Side-chain replacements in a nanobody against an Elusimicrobiota nucleotidyl transferase domain

The nanobody covered a largely helical surface, mixing nonpolar, polar and charged side chains, on a polymerase nucleotidyl transferase domain-containing protein from unclassified Elusimicrobiota. All structures and effects on binding were computed by a predictive model, not measured.

Target: MIDQEIVNRTIPILKSYGVARASIFGSFVRGEQTPKSDIDLLIQPPLGMTLFGLGGLCSDLEDALHRPVDLVQYDFIKPSLRKTIMNEKIDIL

Starting nanobody: QVQLVESGGGLVQPGRSLRLSCAASGYTLSRKLVAWYRQAPGKQRELVASIGSGGYANYADSVKGRFTISRDNGKNTVYLQMNSLKPEDTAVYYCNVKALDYWGQGTQVTVSS

Here is the predicted structure of the unmutated complex.
Amino acid sequence: MIDQEIVNRTIPILKSYGVARASIFGSFVRGEQTPKSDIDLLIQPPLGMTLFGLGGLCSDLEDALHRPVDLVQYDFIKPSLRKTIMNEKIDIL
Amino acid sequence: QVQLVESGGGLVQPGRSLRLSCAASGYTLSRKLVAWYRQAPGKQRELVASIGSGGYANYADSVKGRFTISRDNGKNTVYLQMNSLKPEDTAVYYCNVKALDYWGQGTQVTVSS
């Protein structure tokens, strides 16, 4: 069960950066999160977004969510984890 | 107390330019995600442009190439430069600080012959 407050705060920030596709995965979708757990997000960055843009997005998400955020791009999921992540993910955007 | 004040709106002819300002007091805008939205009568509020904590700017397709968002940390102000204005740009323009979910009061832009 995913925390709707996290989703509601995340989506507007992603949209402000021009991200049109995103999913949440990891401990939050498995119900294993603690108060200090990272939020794991898959995103498809818009064309032309730089690593500095991604860093800024991560920082803005952490600021709004008050916890660490790990951003993973769909195209760069580690191959050994791809099946697990794609099976467990919940699309939010 | 935190205040966001939008200014720089007005009545202009098509093809002209305006520069909107979003000035903050009681809150530092540097390294904050700030967005401009607009709302025309009878329509929902829509994202126009944003500037992220690292300076990455994003624009709605309808304004891309014509509008530029920027930040002046020394003045604690975010700007929206609007060039080549069209009648369809007529709206109240709002700035919003995402971390606070805080909105300014808005500034009216009217583009008309």

Numbering is sequential along each chain, with no antibody scheme. Every replacement was in the nanobody, and each variant was built on and compared with the best design so far, the reference.

1. A57L and K98N. Ala57 in CDR2 had no steady contact, while Lys98 in CDR3 grazed the target's Pro12, Ile13 and Ser16. Together, the replacements appeared to favor predicted binding strongly, and the variant became the reference. Leu57 made no steady contact and Asn98 only brushed target Arg9. Nanobody Lys32 even lost its salt bridge to target Asp63, so the contacts did not explain the gain.

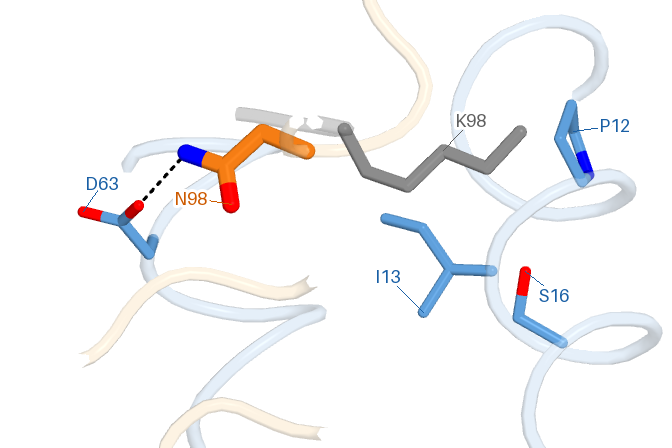
K98N near target Pro12, Ile13, Ser16 and Asp63, with the old side chain gray, the new one orange and target residues blue. Throughout, dashed lines are the polar contacts of just the one model drawn; the text counts only contacts that most of the models share.

2. A35S and N98D. Ala35 in CDR1 lightly touched target Ser16, and Asn98 target Arg9. In a word, the prediction was worse, and the reference stayed. Ser35 hydrogen-bonded to target Ser16, while Asp98 held no steady contact. Burying a hydroxyl or adding a charge may have cost more than that bond returned.

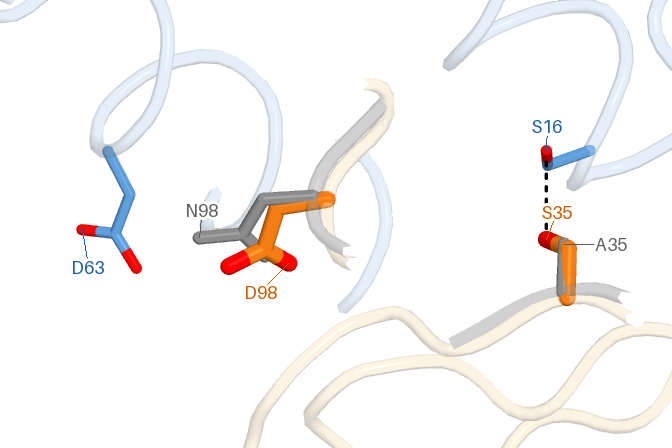
N98D and A35S with target Ser16 and Asp63.

3. S50L and N58Q. Both CDR2 residues hydrogen-bonded to the backbone of target Ser16 and lay against that residue, with Asn58 also reaching target Tyr17. Honestly, this looked like a large step backward in predicted binding. The model found no convincing placement. Leucine has no hydroxyl, and glutamine's extra length may have misplaced its amide.

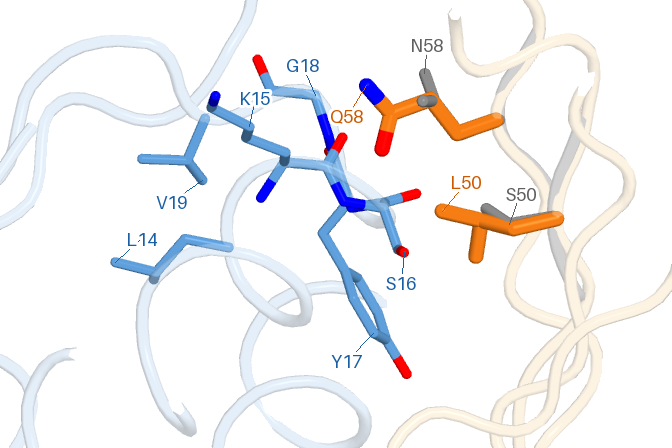
N58Q and S50L, overlaid on the reference pose, near target Ser16, Tyr17 and Gly18.

4. S53Q and A99L. Ser53 in CDR2 hydrogen-bonded to target Asp60 through backbone and side chain, and Ala99 in CDR3 rested on target Pro12. The variant was predicted to bind far worse than the reference. Gln53 still bonded to Asp60 and added target Tyr17, Ser59 and Asp63, but Leu99 lost steady contact. The bulkier side chains may have disturbed the fit.

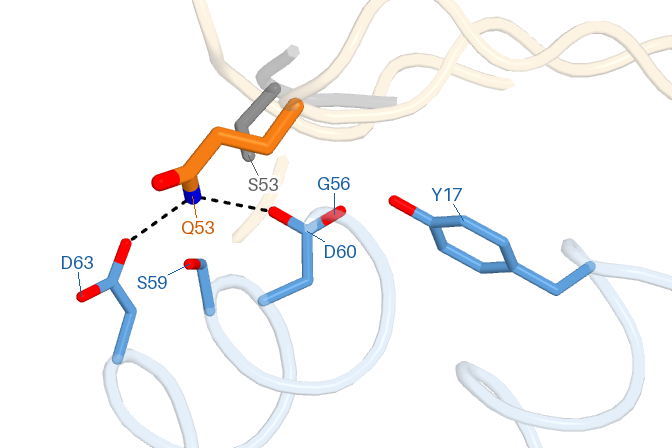
S53Q among target Tyr17, Ser59, Asp60 and Asp63.

5. A99K and L100T. Ala99 sat against target Pro12, and neighboring Leu100 skimmed target Arg9. The pair appeared to disfavor predicted binding and was dropped. Lys99 lay along target Pro12 and Ile13 and hydrogen-bonded to Ser16, while Thr100 had no steady partner. A charge beside that nonpolar patch may have offset the added contacts.

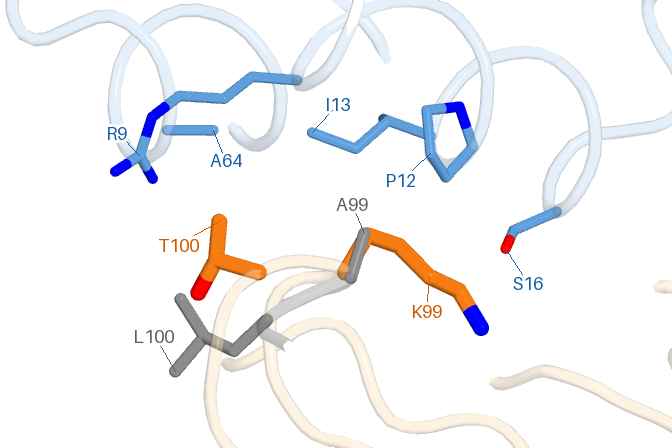
A99K and L100T near target Arg9, Pro12, Ile13 and Ser16.

6. S50P and G52R. Ser50 bonded to the target's Ser16 backbone, and Gly52 in CDR2 just reached target Tyr17 and Asp60. The computed verdict was much worse. No reliable complex emerged. Proline removed the hydroxyl, and arginine probably needed more room than glycine had left.

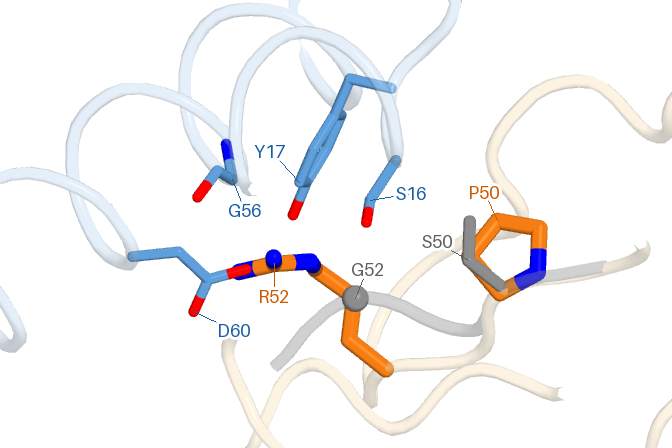
G52R and S50P, overlaid on the reference pose, near target Ser16, Tyr17 and Asp60.

7. R31N and N98L. Arg31 in CDR1 had no steady partner, and Asn98 brushed target Arg9. This looked like an improvement in predicted binding and became the reference. Leu98 settled onto target Pro12 and Ile13, and Asn31 grazed target Asp60. Nanobody Lys32 regained its salt bridge, and Ala99 now rested on target Ala64. Covering the nonpolar patch was a plausible reason, though neither replacement was tested alone.

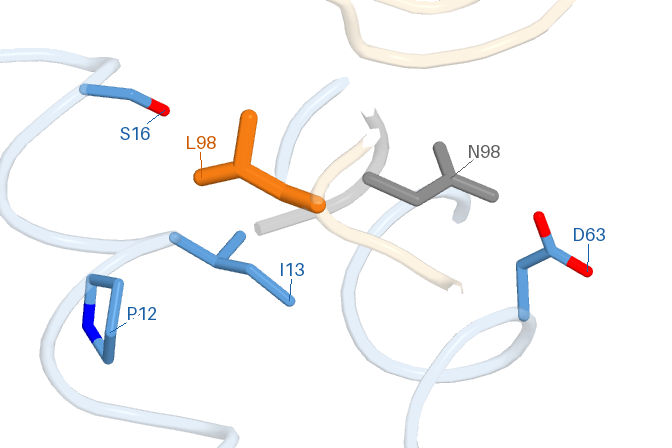
N98L with target Pro12, Ile13, Ser16 and Asp63.

8. G52P and D101R. Gly52 lay just within reach of target Tyr17 and Asp60, while Asp101 in CDR3 had no steady contact. The variant looked like a far weaker binder in the model, and its position was uncertain. Proline may have distorted CDR2, or Arg101 may have been repelled by target Arg9.

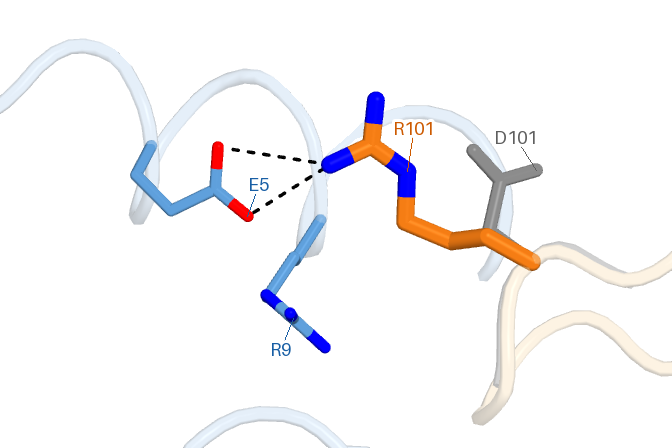
D101R with target Glu5 and Arg9.

9. L57A and A99G. Leu57 had no steady contact; Ala99 rested on target Ala64, its backbone bonded to target Arg9. The pair appeared to disfavor predicted binding strongly. Neither new residue held a contact, and the Lys32 salt bridge disappeared. Glycine probably gave up packing and loosened CDR3, although Leu57 may also have helped indirectly.

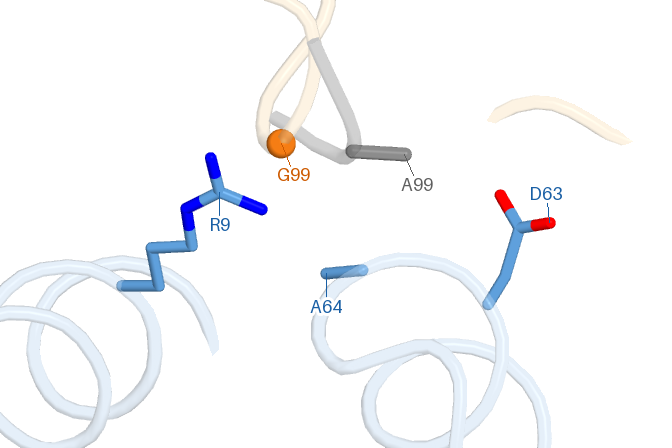
A99G near target Arg9, Asp63 and Ala64.

10. T28S and N58E. Thr28 in CDR1 had no steady contact, whereas Asn58 engaged target Ser16 and Tyr17. Put briefly, the prediction was far worse. The nanobody could not be placed with confidence. Position 58 was the likelier cause, since glutamate cannot donate a hydrogen bond to a backbone carbonyl.

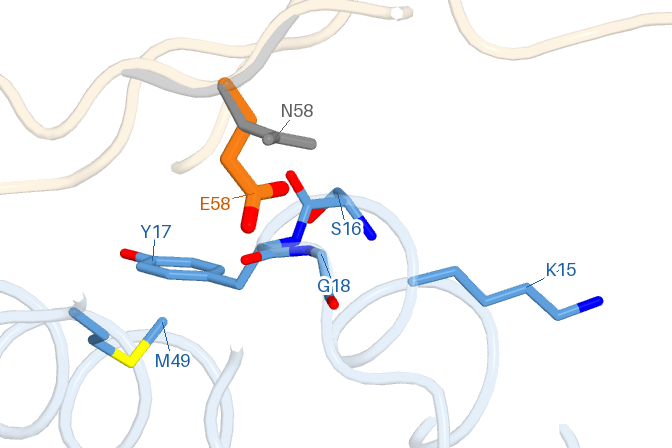
N58E, overlaid on the reference pose, near target Ser16, Tyr17 and Met49.

11. L33N and A99D. Leu33 in CDR1 nestled against target Ile13, Ser16, Tyr17 and Asp60, and Ala99 met target Arg9 and Ala64. Frankly, this was a major predicted setback, with no trustworthy pose. Asparagine probably spoiled the nonpolar packing, and aspartate may have come too near target Asp63.

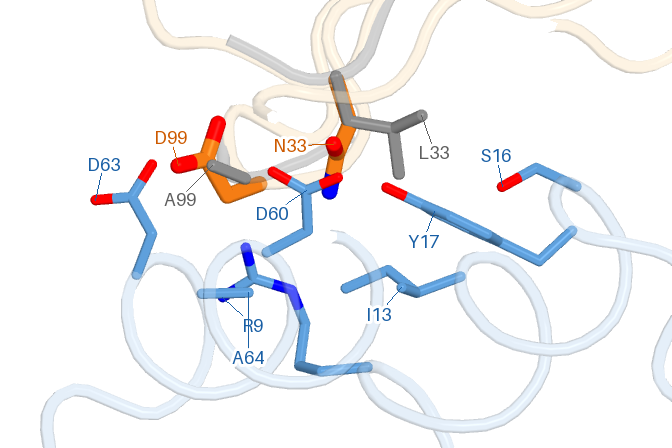
L33N and A99D, overlaid on the reference pose, near target Ile13, Tyr17, Asp63 and Ala64.

12. N58K and L98E. Asn58 bonded to the target's Ser16 backbone, and Leu98 covered target Pro12 and Ile13. The variant was expected to bind much less well than the reference. Its docking was unresolved. Lysine was probably too long for the bond, and glutamate ill suited to the nonpolar patch.

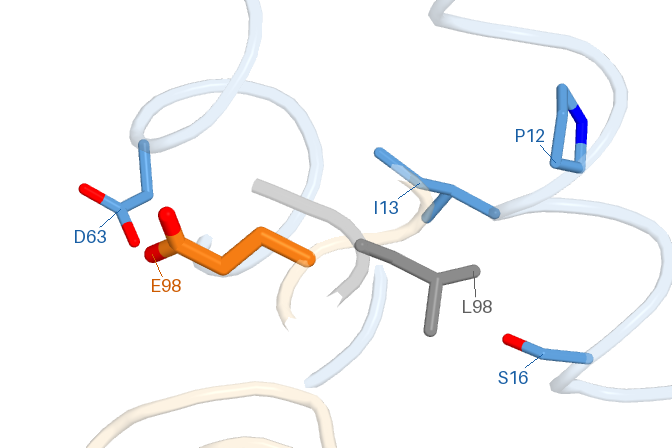
L98E, overlaid on the reference pose, near target Pro12 and Ile13.

13. Y27P and N31D. In CDR1, Tyr27 glanced off target Asp63 and Asn31 off target Asp60. The pair appeared neutral for predicted binding, so the reference stayed. Pro27 made no steady contact, Asp31 grazed Asp63, and nanobody Ala99 gained packing on that same residue. Both positions were probably too peripheral to matter much.

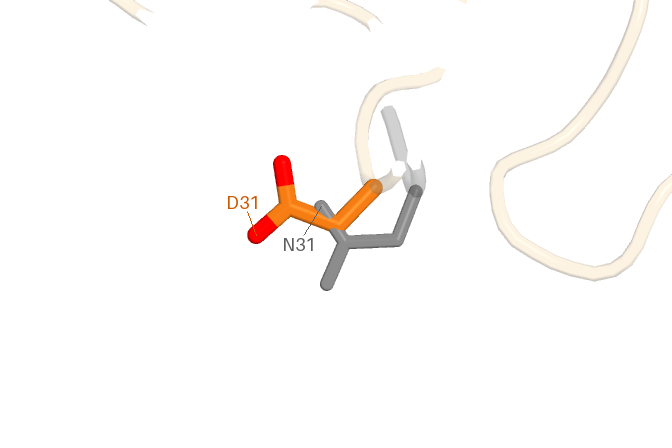
N31D, with no target residue close enough to draw.

14. G52D and N58D. Gly52 sat near target Tyr17 and Asp60, and Asn58 against target Ser16 and Tyr17. The computed result, in short, was much worse. No dependable pose was found. Asp52 may have been crowded, and repelled by target Asp60, while Asp58 kept asparagine's size but lacked its hydrogen-bond donor.

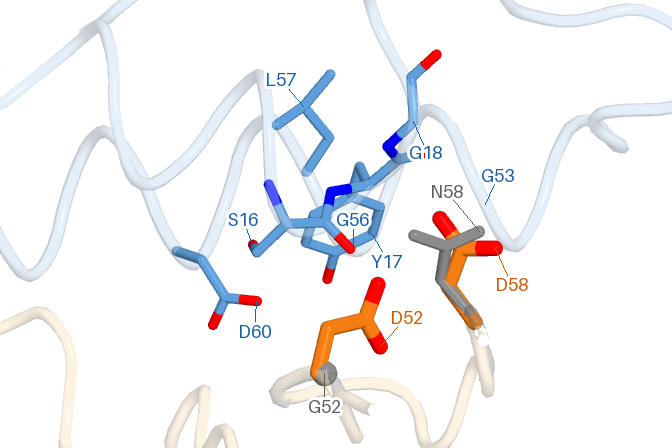
N58D and G52D, overlaid on the reference pose, near target Ser16, Tyr17 and Asp60.

15. S50Y and A99V. Ser50 fitted against target Ser16, and Ala99 against target Arg9 and Ala64. This looked like a long step backward in predicted binding, and the model did not settle on a complex. Either larger side chain may have overfilled a tight space.

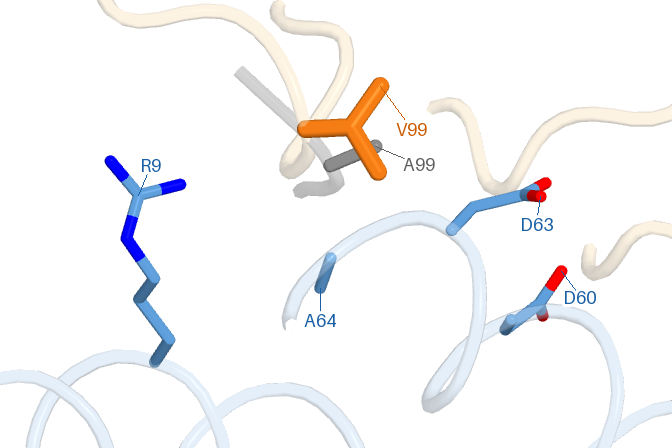
A99V near target Arg9, Asp63 and Ala64.

16. G54N and L100K. Gly54 in CDR2 had no steady contact, and Leu100 skimmed target Arg9. The variant was predicted to bind better and became the reference. Asn54 lay against target Phe52 and hydrogen-bonded to its backbone, and nanobody Tyr56 also gained packing on Phe52. Lys100 had no steady contact, and the Lys32 salt bridge was lost. Extending the interface probably helped, though L100K could have contributed.

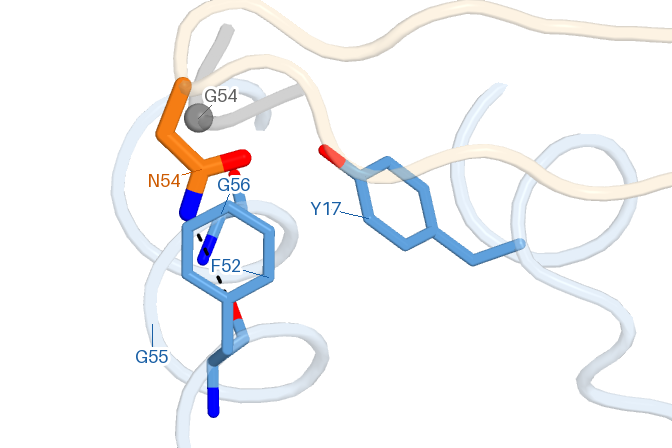
G54N with target Tyr17, Phe52, Gly55 and Gly56.

That variant was the best overall, carrying R31N, G54N, A57L, K98L and L100K. It had a confidently modelled interface and was predicted to bind far better than the starting nanobody.

Final nanobody: QVQLVESGGGLVQPGRSLRLSCAASGYTLSNKLVAWYRQAPGKQRELVASIGSNGYLNYADSVKGRFTISRDNGKNTVYLQMNSLKPEDTAVYYCNVLAKDYWGQGTQVTVSS

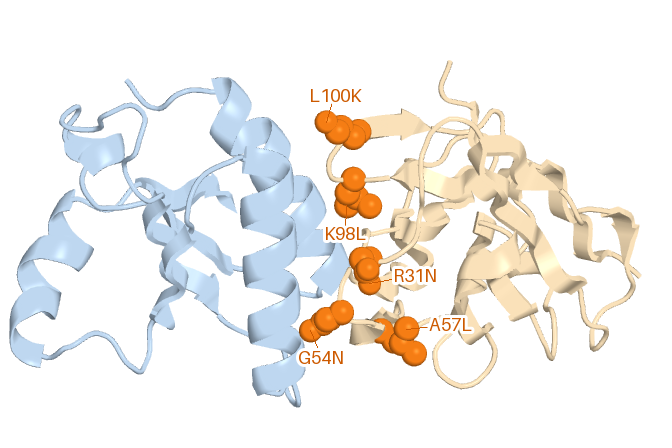
The final complex, with the target pale blue, the nanobody pale orange and side chains that differ from the start as orange spheres.

Because replacements came in pairs, preferences at single positions remained inferences. The predictions favored nonpolar cover of the target's helices: nanobody Leu33 on Ile13 and Tyr17, Leu98 on Pro12 and Ile13, and Tyr56 on Tyr17, Met49, Phe52 and Gly53. Around these, they favored short, neutral hydrogen bonders: nanobody Ser50 and Asn58 to the target's Ser16 backbone, Ser53 to Asp60, and Asn54 to the Phe52 backbone. They also favored keeping nanobody Gly52 and Ala99 as they were, and Leu57 despite its lack of steady contact.

The changes to avoid, by these predictions, were bulk or proline at nanobody positions 50 and 52, extra length or charge at 58, a polar residue at 33 and acids at 98. Every substitute tried at 99 belonged to a poorer variant. The salt bridge from nanobody Lys32 to target Asp63 appeared dispensable, and extra hydrogen bonds alone did not ensure better predicted binding.